How does a protein grip a patch of hydrophobic side chains with charged groups right beside it? It has to cover the greasy surface without stranding those charges away from water. That is the problem posed by this largely helical site on the molybdopterin synthase sulfur carrier subunit from a Euryarchaeota archaeon. All the structures and binding effects here are computed, and none has been measured.

Here is the target: MANYVGCRGTFNCGKPPVLIVASIGEGSFPIRVNGRLAEEFGVSRLSLTVRTPATILDVLDALGTEYPESISTIGEAIPFVSGRHKNATEKLQSGQEITLLMPAAGG

And here is the starting binder, a nanobody: QVQLVESGGGLVQAGDSLRLSCAASGRTSYILTRAWFRQAPGKEREFVAAIRILYGVTYYADSVRGRFTISKDNAKNTVNLRMNSLKSEDTAIYYCAAVTVPAGQRPSEEKEYRYWGQGTQVTVSS

In silico complex, binder last:
């Protein structure tokens, strides 16, 4: 059994990547907004790419990075995923759409 | 672009309360997470508490849960740490920290924070 010649040096060729147990991933999440958010953003739909695994709050933080003057308005919105109100700390599955609905008029 | 200044440290007796404040200046509207860390002599800096600005979600180290409360005042760009039932083990330099990008689910990791204050000493005597 001959050694693999190209892997005798400082290269990691042929060595198992034991130290790489998990890879940092990125995921793109569609976002729908209404009301004051749509007015402030100038759009009612967009997508954001964030590090995964991600919670709703992680995507909303990324949204705040894109629209820093709207951070207060984002904090007033109610997040929905798959048609159901979700706690912002809940984890997202790949590609899930987040809908941010502004509370009823008056507040 | 963000400067942080802690205040409110001092010498107190075990069982006392103390309130630390962290004032932020500069481009503060971009801050998404604020936190407190502390470092006792001869020890590694350790996480105390954090608040994520969106929805005000708070995180606490187990050693302070129930005794310390982190809160924010967006109008004054300050974050406060109310420390009740202080113990000698709470003696440390307390640092406030901030970050303008998502910290994710790791608000307790000091490497997630870009901006740091100079620290304020808290000494708890028995």

Numbering runs sequentially along each chain, with no antibody scheme. In the binder's CDR2, L54, Y55 and V57 gather around the target's L57, while R52 pairs with nearby aspartates. CDR1 contributes Y30 and L32, and CDR3 contributes P102 and Q105. Each mutant is built on the best design so far, the incumbent, and compared with it.

We begin with R52P/Y55L. R52 lies against the target's L57 and forms salt bridges with D58 and D61. Y55 touches the target's L57, L60, G75 and A88, and hydrogen-bonds to the backbone of I74 and A77. The mutant ranks far lower, and no reliable bound arrangement emerges. Neither new side chain can supply those polar bonds, though we cannot divide the blame between them.

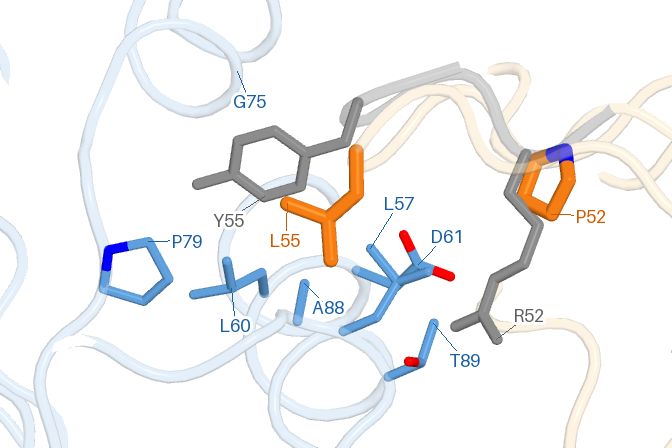
R52P/Y55L is overlaid on the earlier pose near target L57, D61 and A88, with old side chains gray, new ones orange and target residues blue. Dashes in these pictures mark polar contacts in a single prediction; the text goes by what most predictions agree on, which may be fewer bonds.

Next is L32Q/R106E. L32 rests on the target's D61 and I71, while R106, in CDR3, sits near another positive charge, the target's R51. The predicted effect is strongly negative, and the binder cannot be placed with confidence. A polar glutamine may suit I71 poorly, but the charge reversal is not tested separately.

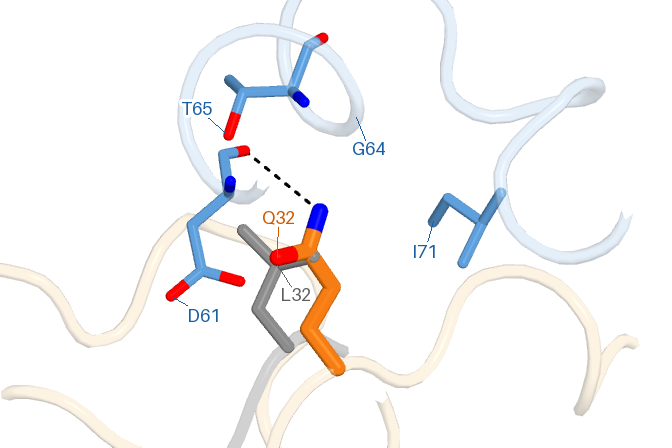
The L32Q edit is shown with target D61, T65 and I71.

I53L changes a CDR2 residue that has no consistent contact with the target. This mutant is expected to be a much weaker binder, with no dependable pose. Contacts do not explain it; perhaps isoleucine's branching near the backbone helps shape the loop.

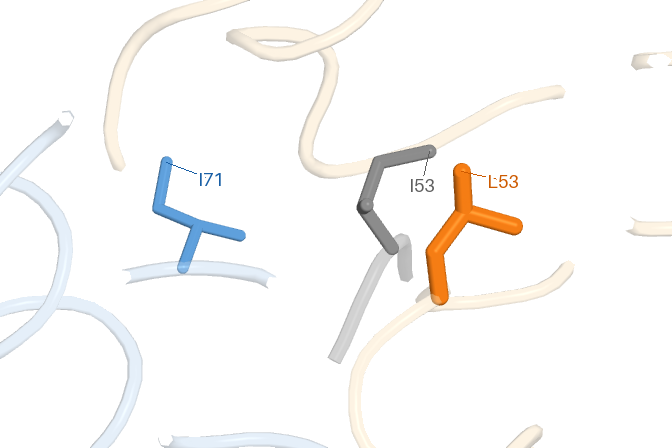
I53L appears beside target I71.

Y55P replaces the tyrosine that reaches from the target's L57 and L60 to the backbone of I74 and A77. The modelled interface deteriorates sharply, leaving no convincing complex. Proline lacks both ring and hydroxyl, and it also constrains the backbone, so any of these could matter.

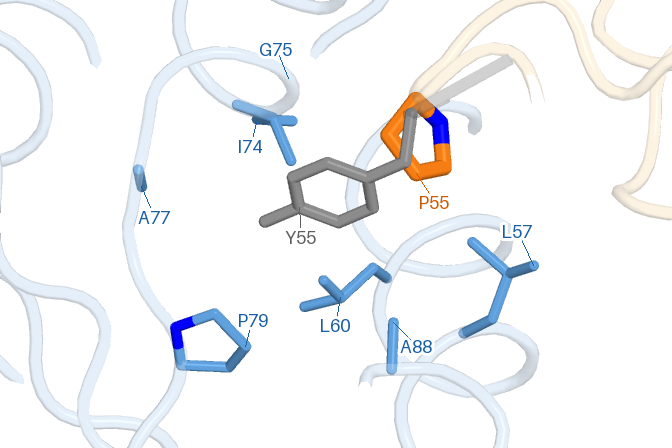
Y55P is laid onto the earlier pose among target L60, I74 and A77.

R106G removes the arginine that lies near the target's R51. It ranks far lower, and the binder's position becomes uncertain. Relieving repulsion ought to help, so the cause presumably lies elsewhere, possibly in glycine making CDR3 too flexible.

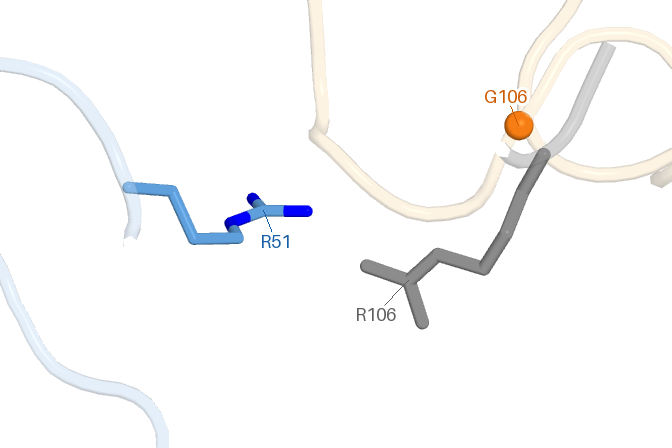
R106G is superimposed on the earlier pose with target R51.

In Q105D, the original glutamine touches the target's T55 and hydrogen-bonds to it. The predicted effect is large and negative, with no trustworthy pose. Aspartate is shorter, cannot donate a side-chain hydrogen bond, and may be repelled by the target's D58.

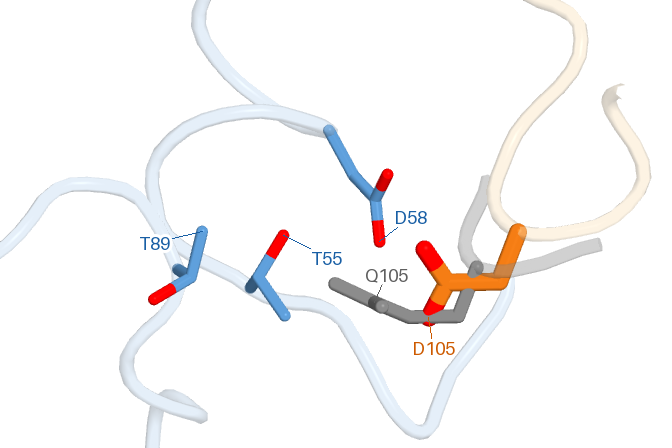
Q105D is drawn with target T55, D58 and T89.

Now take G104H, where the CDR3 glycine just grazes the target's D58. The mutant ranks lower. Histidine finds no steady partner, while binder Y55 loses target L57 and binder P102 loses target D61. This suggests that a side chain here disturbs how the loops sit.

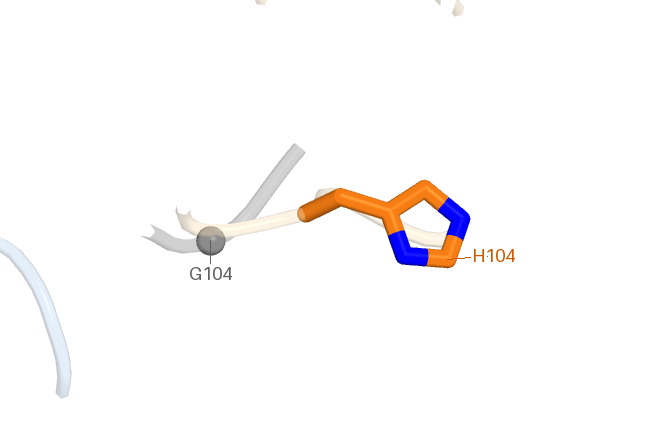
G104H is shown with the old binder laid onto the new pose and no target residue close enough to draw.

One position back, A103N replaces an alanine that brushes the target's D61. This mutant is expected to be a stronger binder, and it becomes the incumbent. The asparagine makes no lasting contact, and binder L54 stops touching target D61, so the contacts offer no clear explanation.

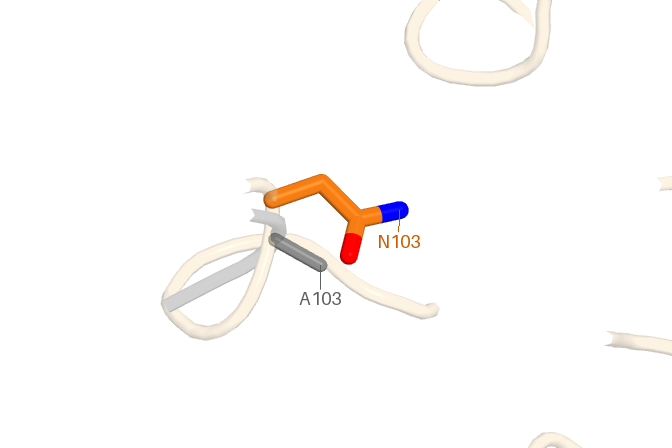
A103N is shown with no target residue within drawing range.

With N103 in place, we come to L54Y/Y55L. L54 nestles among the target's L57, L60, I71 and I74, and Y55 adds its own packing and a hydrogen bond to the target's A77 backbone. The modelled interface deteriorates badly, and no pose is credible. Tyrosine may be too bulky at 54, or losing it at 55 may be enough.

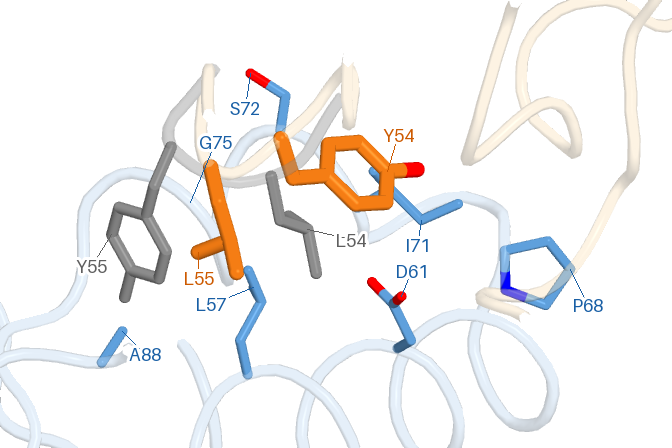
L54Y/Y55L is overlaid on the earlier pose near target L57, I71 and A88.

I53R returns to the CDR2 isoleucine with no regular target partner. The predicted effect is negative. Arginine now lies against the target's I71, which the binder's L32 and L54 both lose. Binder G104 gains a backbone hydrogen bond to target D58, and binder E112 a salt bridge to target R51, but these apparently do not repay the disturbed packing.

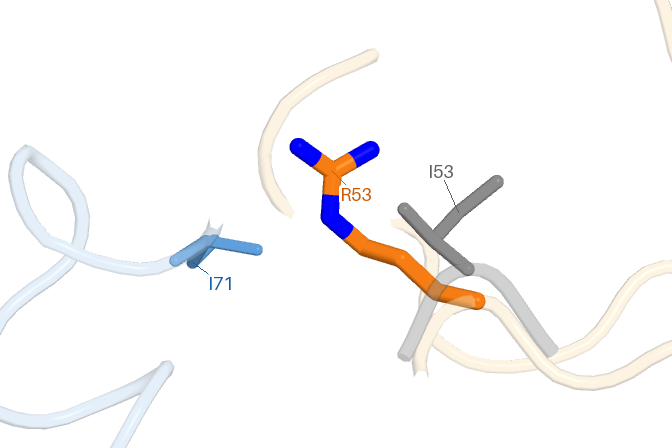
I53R is shown next to target I71.

Y30N/Y55N exchanges two tyrosines. In the incumbent, Y30 touches the target's P68 and hydrogen-bonds to E69, while Y55 covers the patch around L60 and bonds to A77. The mutant ranks far lower and has no well-defined placement. Asparagine is probably too small and polar to replace these rings, although neither edit is isolated.

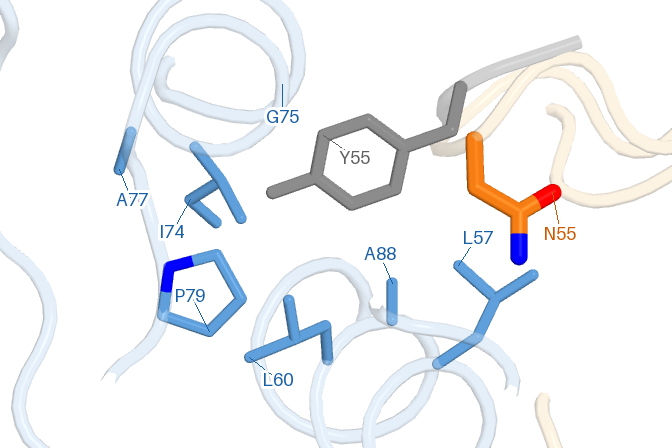
Y55N is placed on the earlier pose with target L60, A77 and P79.

R52F alters the arginine that leans on the target's L57 and pairs with D58 and D61. We get a much weaker predicted binder, without a reliable complex. Phenylalanine could cover a leucine but offers carboxylates no countercharge, which points to the salt bridges as the likely loss.

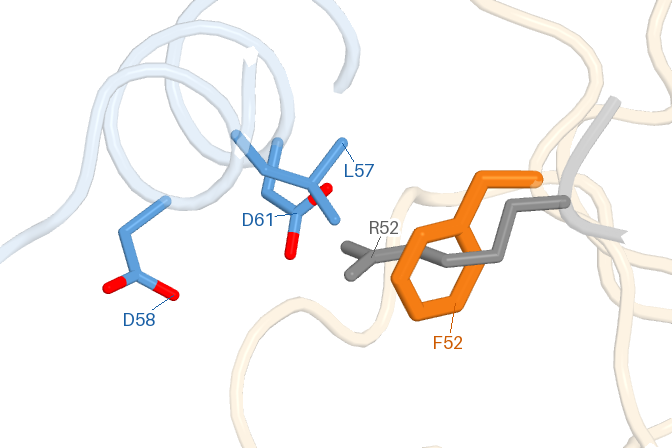
R52F appears with target L57, D58 and D61.

L54I moves one branch of the side chain lying among the target's L57, L60, I71 and I74. The modelled interface improves, and this edit joins N103 in the incumbent. Isoleucine keeps the same partners, and the binder's Y55 now also reaches the target's P79. The altered shape plausibly lets the neighbouring ring settle better.

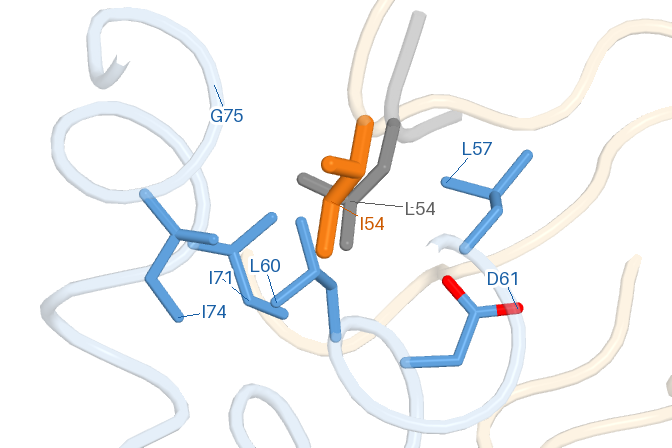
L54I is surrounded by target L57, L60, I71 and I74.

T100S/G104N edits two CDR3 residues that only skim the target, at T65 and D58 respectively. The predicted effect is strongly negative. Serine has no steady contact, asparagine lightly touches the target's R51 and D58, and binder R106 is no longer close to R51. Such small changes hardly explain the drop, though, as with histidine, the loop may need glycine at 104.

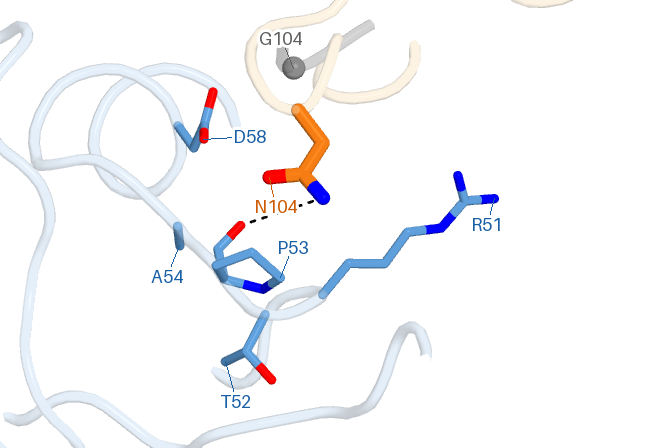
G104N is drawn near target R51, P53 and D58.

In Y30F/V101T, the tyrosine rests on the target's P68 and the CDR3 valine grazes T65. The ranking is essentially unchanged, so the incumbent stays. Phenylalanine contacts the target's P68 and E69, and threonine brushes Y4 and T65. The hydroxyl at 30 seems dispensable, unless the two edits offset each other.

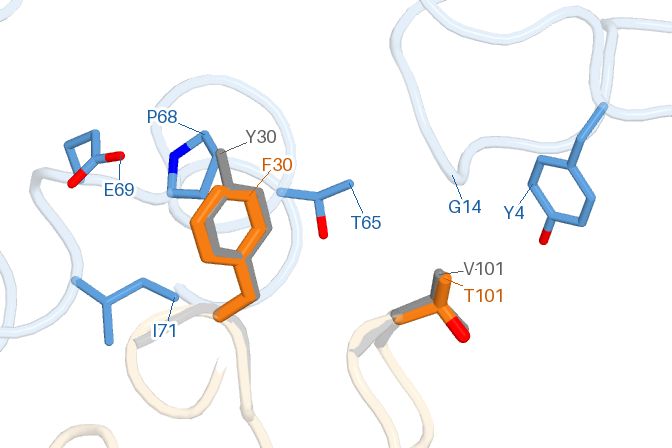
Y30F/V101T is shown with target Y4, T65, P68 and E69, the old binder laid onto the new pose.

N103I/R106D changes an asparagine with no stable contact and the arginine near the target's R51. The mutant ranks higher and becomes the incumbent. Neither new residue holds a steady contact, so there is no new salt bridge to credit. Aspartate may relieve the repulsion without glycine's flexibility, but the isoleucine could equally be responsible.

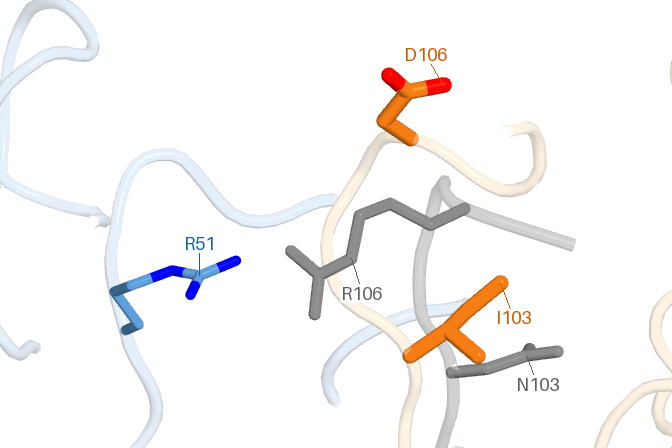
N103I/R106D appears with target R51.

The best design overall therefore carries L54I/A103I/R106D. It ranks far higher than the start, and its interface is confidently predicted.

Its sequence is: QVQLVESGGGLVQAGDSLRLSCAASGRTSYILTRAWFRQAPGKEREFVAAIRIIYGVTYYADSVRGRFTISKDNAKNTVNLRMNSLKSEDTAIYYCAAVTVPIGQDPSEEKEYRYWGQGTQVTVSS

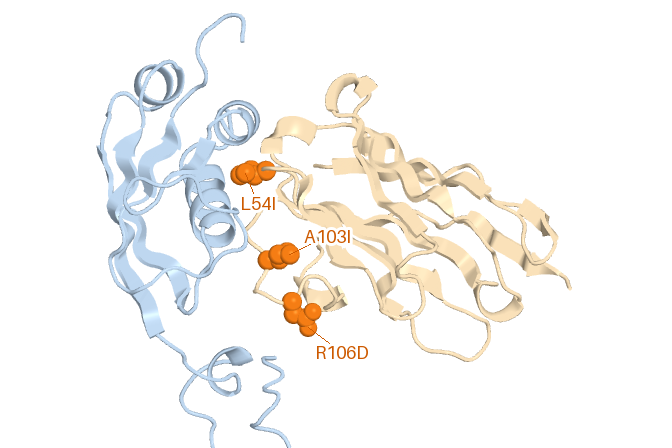
The whole final complex has the target in pale blue, the binder in pale orange, and side chains that differ from the start as orange spheres.

So what does this target want? The predictions favor an interface carried by CDR2, with arginine at 52 for the target's D58 and D61, and isoleucine at 54 for the patch of L57, L60, I71 and I74. They favor tyrosine at 55, which both packs and bonds to the target's A77 backbone. Around that core, the best model keeps an aromatic ring at binder position 30, the nonpolar L32, V57 and P102, and Q105, now hydrogen-bonded to the target's P53 backbone.

Binder residues with little contact matter too. The predictions favor keeping I53 and G104, and pairing I103 with D106. They argue against giving up the charge at 52 or the tyrosine at 55, and against aspartate at 105 or glycine at 106.